The target was stringent starvation protein B from Tardiphaga, and the starting design was a 70-residue minibinder.

Target sequence: MTPSLPRDLRTLAAAMMMLAALTSHAAAQQPCTTDPLAQYAEVRFTLADVARRGLRGRHYYEITFRTSFDGVIVPDAQRAKYPEEMTFVLQHQFERLNVTADRFSVNLWFKGIKSRVTVPFNAVTYFVDPSVNDRREFDVGTPARACDRPQSG

Starting binder: MPNPKKVEVEIDEEQAKKYGEDKLIVQFSKPVEGTPVFGNLLVSKETYEKYKDNIKEIIANGDYLKLLDD

Co-folded model of the target and the binder:
């Protein structure tokens, strides 16, 4: 049993907000790049591999995204009910996974109804592979900044 | 705390046939503190029978690897 301090909800809430804000600032202060979606390169590669070869072994992915971001397409009932974020578990039951430089689309079932879901990579907040304890967190709405100096050197 | 009573599950055997006659698809949704989680798990019939009585608890806890093991 550990002593519980602090117990003040105001203190606890402030600590969590301060920690989250610091973590978000560190994640959002990435170096510039010539590819604004560079932070998603491994997610894009992973999903492209899944589209070609299916999931291997015990891999499956939990993908969380901001529902309200432009270019997100989900069923109207789900978008209206969950306008902030949604998570889906990508395991073997999916169809027509298509991956482009800036987005992916896939057929999934919601309450028995097949729907085409489209998620731009810059809407993705978490990409998790629990089978190997790999978790990636992204700061949505703040794509990697393009470099001001494109010349080599 | 996860709440198994808020987990919704539907079983789809027909769509599972392309993966084998011994397969089922477990389609689920659950609320997690205001964020919904949706999944479609390909599960062997043997594994489903082993866990069916507590499948909502397994899903509520996010223990999907139990359902993926043979």
């Amino acid at each position: 049993m550990t002593p519980s301090l602090p117990r003040d909800l105001r203190t606890l809430a402030a600590a969590m907000m301060m920690l989250a804000a610091l973590t978000s600032h560190a994640a959002a202060q990435q170096p510039c790049t010539t590819d604004p979606l560079a932070q998603y390169a491994e997610v894009r590669f992973t999903l492209a591999d899944v589209a070609r070869r299916g999931l291997r072994g015990r891999h499956y992915y939990e993908i969380t995204f901001r529902t309200s971001f432009d270019g997100v397409i989900v069923p109207d009932a789900q978008r209206a009910k969950y306008p902030e974020e949604m998570t889906f578990v990508l395991q073997h039951q999916f169809e027509r996974l298509n991956v482009t430089a800036d987005r992916f689309s896939v057929n999934l079932w919601f309450k028995g109804i097949k729907s085409r879901v489209t998620v731009p990579f810059n809407a993705v907040t978490y990409f998790v592979d629990p089978s190997v304890n790999d978790r990636r967190e992204f700061d949505v709405g703040t794509p990697a900044r393009a470099c001001d100096r494109p010349q080599s050197g | 705390m996860p709440n198994p009573k808020k987990v919704e599950v539907e079983i789809d055997e027909e769509q599972a046939k392309k993966y084998g006659e011994d397969k089922l698809i477990v389609q689920f949704s659950k609320p997690v503190e205001g964020t919904p989680v949706f999944g479609n798990l390909l599960v062997s019939k043997e594994t489903y029978e082993k866990y069916k009585d507590n499948i909502k608890e397994i899903i509520a806890n996010g223990d999907y690897l139990k359902l993926l093991d043979d």

The site centred on a target strand running from E85 to V89, which paired with the binder's third strand through backbone hydrogen bonds. Around it lay the target's aromatic Y60, Y82, W109 and F110, a loop from Q91 to E95, and K111, which formed a salt bridge with binder E8. All structures and effects on binding here were computed from a model's assessment of the interface, and none was measured.

## Mutant 1: P2A

Binder P2, in the N-terminal loop, had no consistent contact with the target. With P2A, the modelled interaction became much weaker, and the binder could no longer be placed reliably. No lost contact explained this, although proline may have helped to hold the start of the chain in shape. The starting design remained the reference.

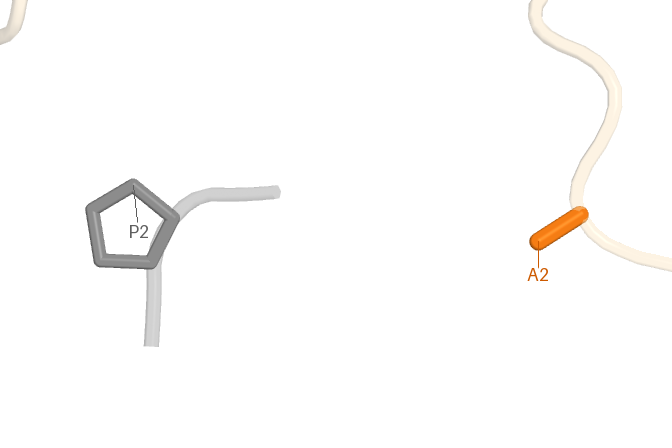
P2A is laid onto the earlier pose, with the old side chain gray and the new one orange; target residues, blue in close-ups, are too distant to appear. Each close-up shows one of several predicted models, with close polar atoms joined by dashes; the text goes by what most predictions agree on, which may be fewer bonds.

## Mutant 2: T35Y

On the binder's third strand, T35 rested against target E85 and M86. T35Y weakened the modelled interaction sharply and was dropped. There was no trustworthy pose to inspect, but a large ring may have been hard to fit beside the paired strands, where the compact, strand-favoring threonine had sat.

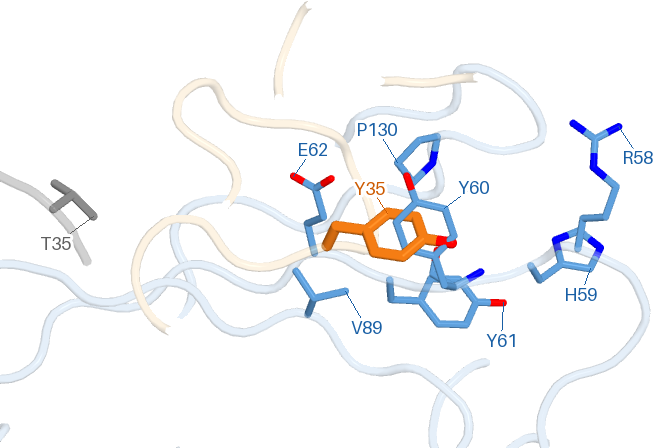
T35Y is overlaid on the earlier pose, with target residues including Y60, E62, V89 and P130.

## Mutant 3: P31E

P31E replaced a proline on the binder's second strand that had no regular partner on the target. The modelled interaction got stronger, and this mutant became the reference. E31 formed a hydrogen bond with target Y82, plausibly because a carboxylate readily accepts one from a tyrosine hydroxyl. Removing proline may also have eased the strand's geometry.

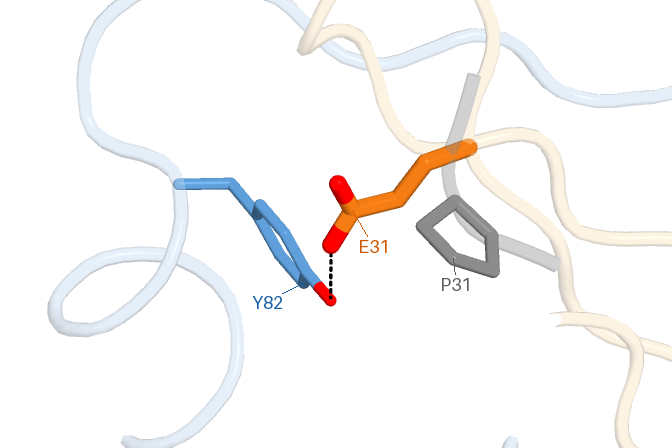
P31E is shown beside target Y82.

## Mutant 4: K18R

K18, on the binder's first helix, formed a salt bridge with target E95. K18R left the modelled interaction about the same and was not kept. Arginine made the same bridge, suggesting that either long, positive side chain could serve here.

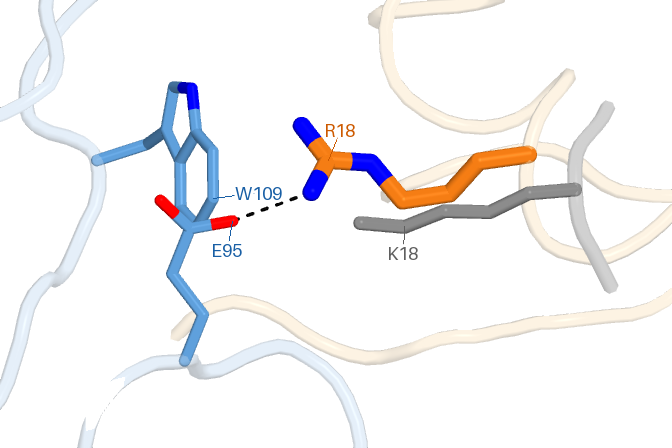
K18R is shown with target E95 and W109.

## Mutant 5: D70N

D70N removed the side-chain charge from the binder's C-terminal residue, which only grazed target R58. The modelled interaction was essentially unchanged, so the reference kept aspartate. N70 found no lasting contact, and the possible attraction between D70 and R58 had probably contributed little.

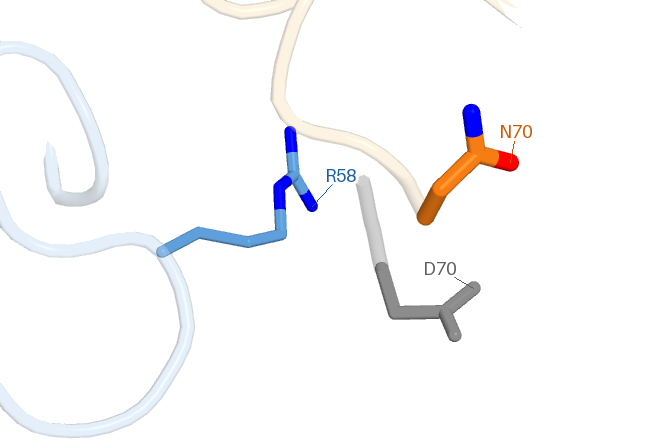
D70N is shown near target R58.

## Mutant 6: V37I

Binder V37 lay against target T87 in the middle of the strand pairing. V37I, which added a single methylene group, made the modelled interaction weaker and was set aside. Isoleucine still packed against T87, so the contacts offered no clear explanation. The extra bulk may have strained a close fit.

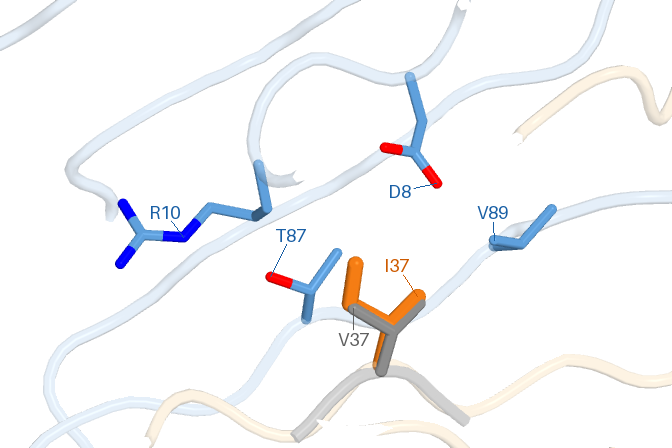
V37I is shown with the old binder laid onto the new pose, alongside target D8, R10, T87 and V89.

## Mutant 7: I25V

I25V shortened a side chain on the binder's second strand that leaned on target Q93. The modelled interaction held steady, and isoleucine stayed. Valine reached Q93 too, so the additional carbon appeared dispensable.

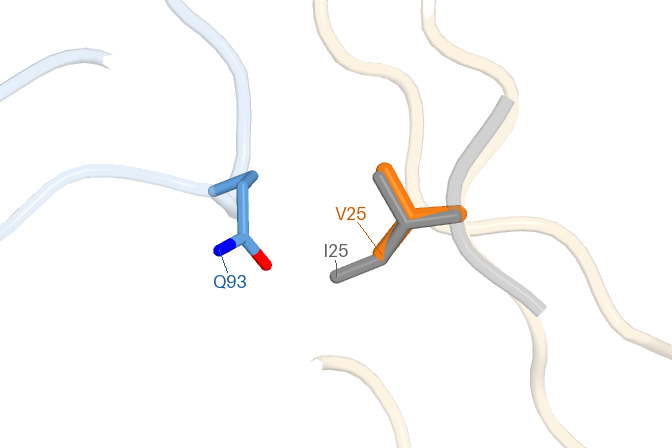
I25V is shown beside target Q93.

## Mutant 8: T35Y

T35Y came up again, now in the reference carrying E31, where binder T35 still touched target E85 and M86. Once more the modelled interaction was far weaker, and the change was discarded. No dependable binding pose emerged. Seeing this in both backgrounds suggested a local problem with exchanging threonine for tyrosine.

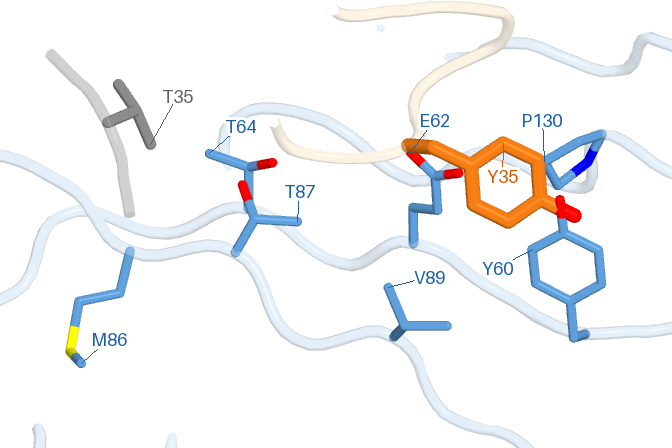
T35Y is superimposed on the earlier pose, with target residues including Y60, M86, T87 and V89.

## Mutant 9: P36G

P36, on the binder's third strand, packed against target Y82 and M86 while its backbone hydrogen-bonded to that of T87. P36G strengthened the modelled interaction and joined P31E in the reference.

Glycine gave up the packing but kept the T87 bond and added a backbone bond to target E85. Proline has no amide hydrogen and restricts the backbone, so glycine probably let the strands pair further. Elsewhere, binder T35 gained a hydrogen bond to E85, binder Q15 gained one to the backbone of target G112, and binder N40 settled against target W109. Binder Y19 and L42 lost contacts with target H92.

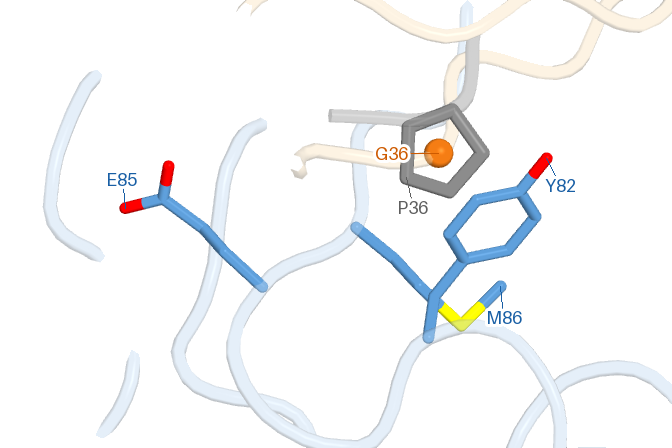
P36G is shown with target Y82, E85 and M86.

## Mutant 10: G36R

G36R put a long, charged side chain where the binder's glycine paired with the backbone of target E85 and T87. The modelled interaction weakened greatly, and glycine was retained. The binder had no convincing placement, despite the nearby negative charge of E85. Arginine may have crowded the strands or disfavored the backbone shape that glycine allowed.

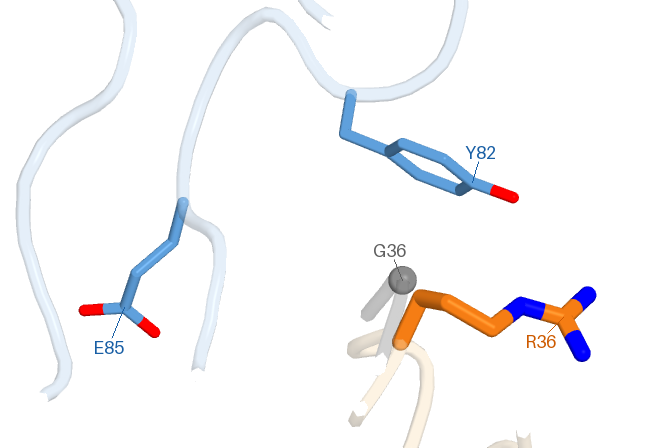
G36R is shown with target Y82 and E85.

## Mutant 11: D70V

Binder D70, still only brushing target R58, was made hydrophobic by D70V. This made no appreciable difference to the modelled interaction, and the reference stood. Valine had no stable partner. Farther away, binder L42 regained target H92 and binder Q15 lost its bond to target G112. As with asparagine, the result suggested that this terminus mattered little.

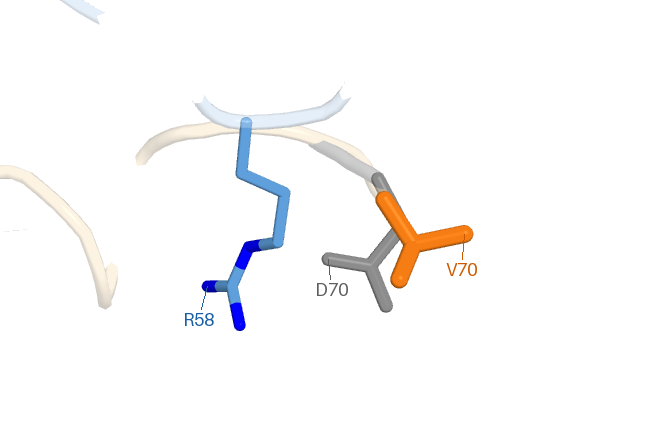
D70V is shown near target R58.

## Mutant 12: F38I

F38, on the binder's third strand, nestled among target Q78, Y82, M86 and F110, with backbone bonds to T87 and V89. After F38I the modelled interaction was about as strong as before, and the change was not adopted.

Isoleucine preserved the backbone bonds but packed only against F110. Binder E10 and L42 picked up contacts with target K111 and H92, respectively, while binder Q15 lost its G112 bond and binder N40 its packing on W109. The backbone pairing may have mattered more than the ring, or these shifts may have balanced out.

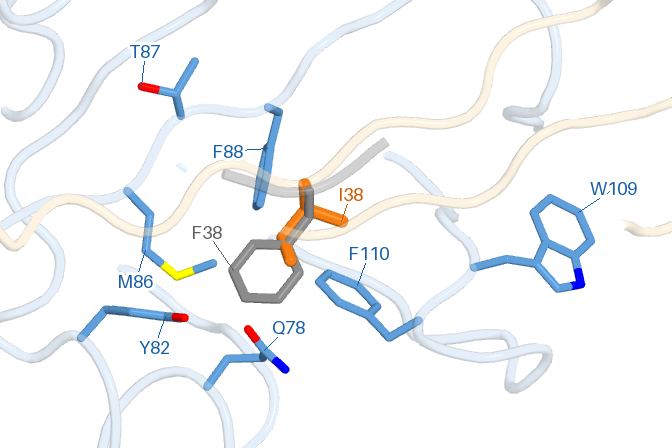
F38I is shown among target residues including Q78, Y82, M86 and F110.

## Mutant 13: G36M

G36M added a flexible, nonpolar side chain to the binder's glycine, whose contacts were backbone bonds to target E85 and T87. The modelled interaction got weaker, so G36 stayed.

Methionine packed against target Q78, Y82 and M86 and kept the T87 bond, but the backbone bond to E85 disappeared. Neighboring binder T35 also lost its E85 hydrogen bond and its M86 contact. Added packing, here and at binder E10 and F38, apparently did not compensate. Since methionine also has an amide hydrogen, glycine's advantage probably depended on its small size or backbone freedom.

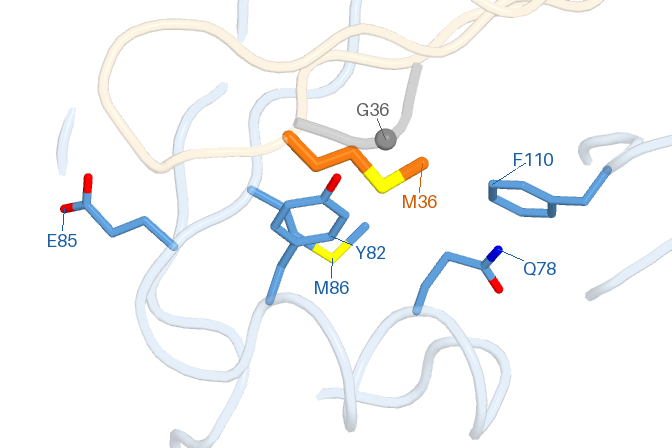
G36M is shown with target Q78, Y82, E85, M86 and F110.

## Mutant 14: Q27F

On the binder's second strand, Q27 touched target K111 and hydrogen-bonded to the backbone of G112. Q27F made the modelled interaction stronger and was carried forward with P31E and P36G.

Phenylalanine exchanged those contacts for packing against target W109. Covering part of the indole with a nonpolar ring was plausibly worth more than a hydrogen bond for which water could compete. Binder Y19 also gained a hydrogen bond to target Q93 and binder L42 returned to target H92, while binder Q15 lost its G112 bond.

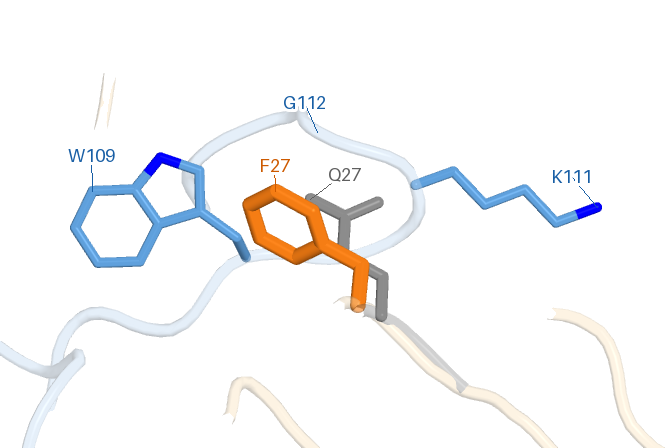
Q27F is shown with target W109, K111 and G112.

## Mutant 15: F27W

F27W enlarged the binder ring that lay against target W109. The modelled interaction stayed level, and the reference kept phenylalanine. Tryptophan packed against target F110 and K111 instead, binder F38 gained a contact with target F88, and binder Y19 lost its Q93 bond. This patch seemed to accept either aromatic, with no reward for extra size.

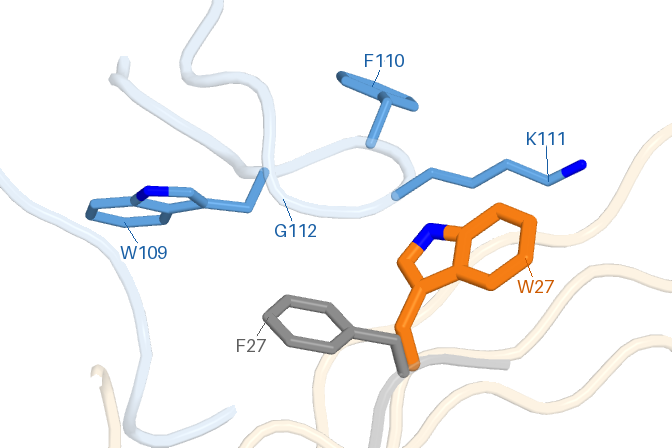
F27W is shown with target W109, F110, K111 and G112.

## Mutant 16: L68F

L68, in the binder's C-terminal loop, sat against target Y60 and Q91. With L68F the modelled interaction grew stronger, and the mutant became the new reference. Phenylalanine had the same partners, and binder L41 lost its contact with Q91, so new partners could not explain the gain. A broad, flat ring may have fitted the tyrosine and glutamine better than leucine had.

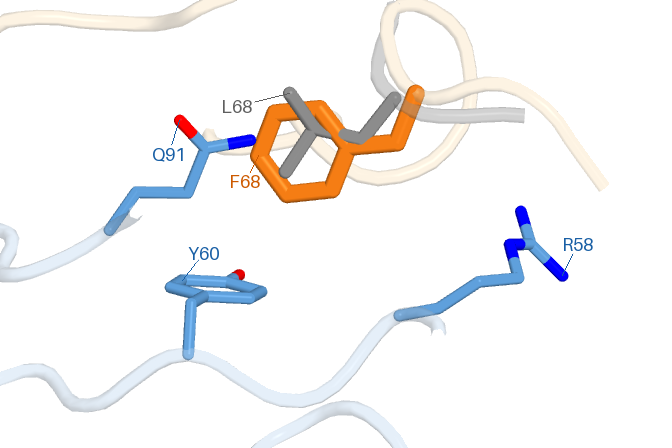
L68F is shown with target R58, Y60 and Q91.

## Mutant 17: G62A

G62A added a methyl group to a binder loop residue that made only glancing contact with target Y60. The modelled interaction became far weaker, and the change was rejected. The complex could not be modelled with confidence. Glycine may have allowed a turn that positioned binder Y64, L65 and F68, though the contacts alone did not establish that.

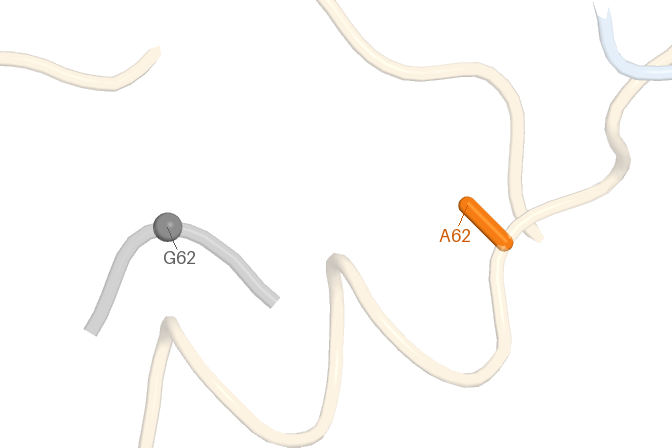
G62A is laid onto the earlier pose, with no target residue near enough to be drawn.

## What the predictions favored

The best design was mutant 16, carrying Q27F/P31E/P36G/L68F. Its modelled interaction was far stronger than that of the starting design, and its interface was predicted with confidence.

Final binder: MPNPKKVEVEIDEEQAKKYGEDKLIVFFSKEVEGTGVFGNLLVSKETYEKYKDNIKEIIANGDYLKLFDD

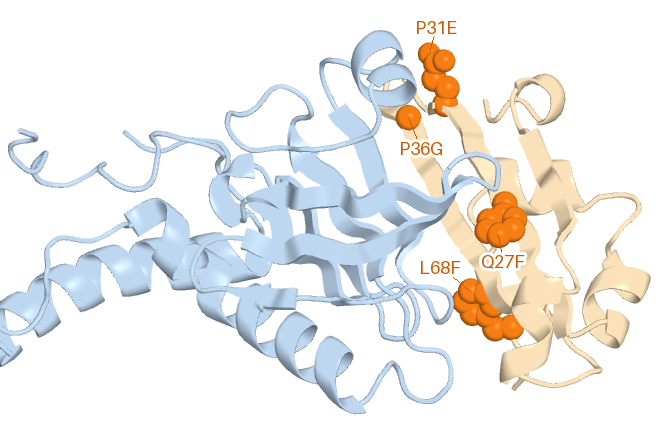
The whole final complex is shown with the target pale blue, the binder pale orange and the side chains that differ from the start as orange spheres.

The predictions favored a binder strand paired closely with target E85 to V89. On the binder, that meant compact T35 and V37, glycine at 36, and a hydrophobic residue at 38, where phenylalanine and isoleucine served similarly. Beside the pairing, they favored aromatic rings at binder 27, near target W109, and at 68, which joined binder Y64 and L65 around target Y60. Glutamate was preferred to proline at binder 31, although its hydrogen bond to target Y82 had become a packing contact in the final model. Binder E8 and K18 supplied charges complementary to target K111 and E95.

Binder positions 18 and 25 tolerated conservative changes, and 70 accepted both replacements tried. The predictions argued against added bulk at binder 35 to 37, even where it brought more packing, and against alanine in place of P2 or G62, which seemed to matter despite having little or no contact with the target.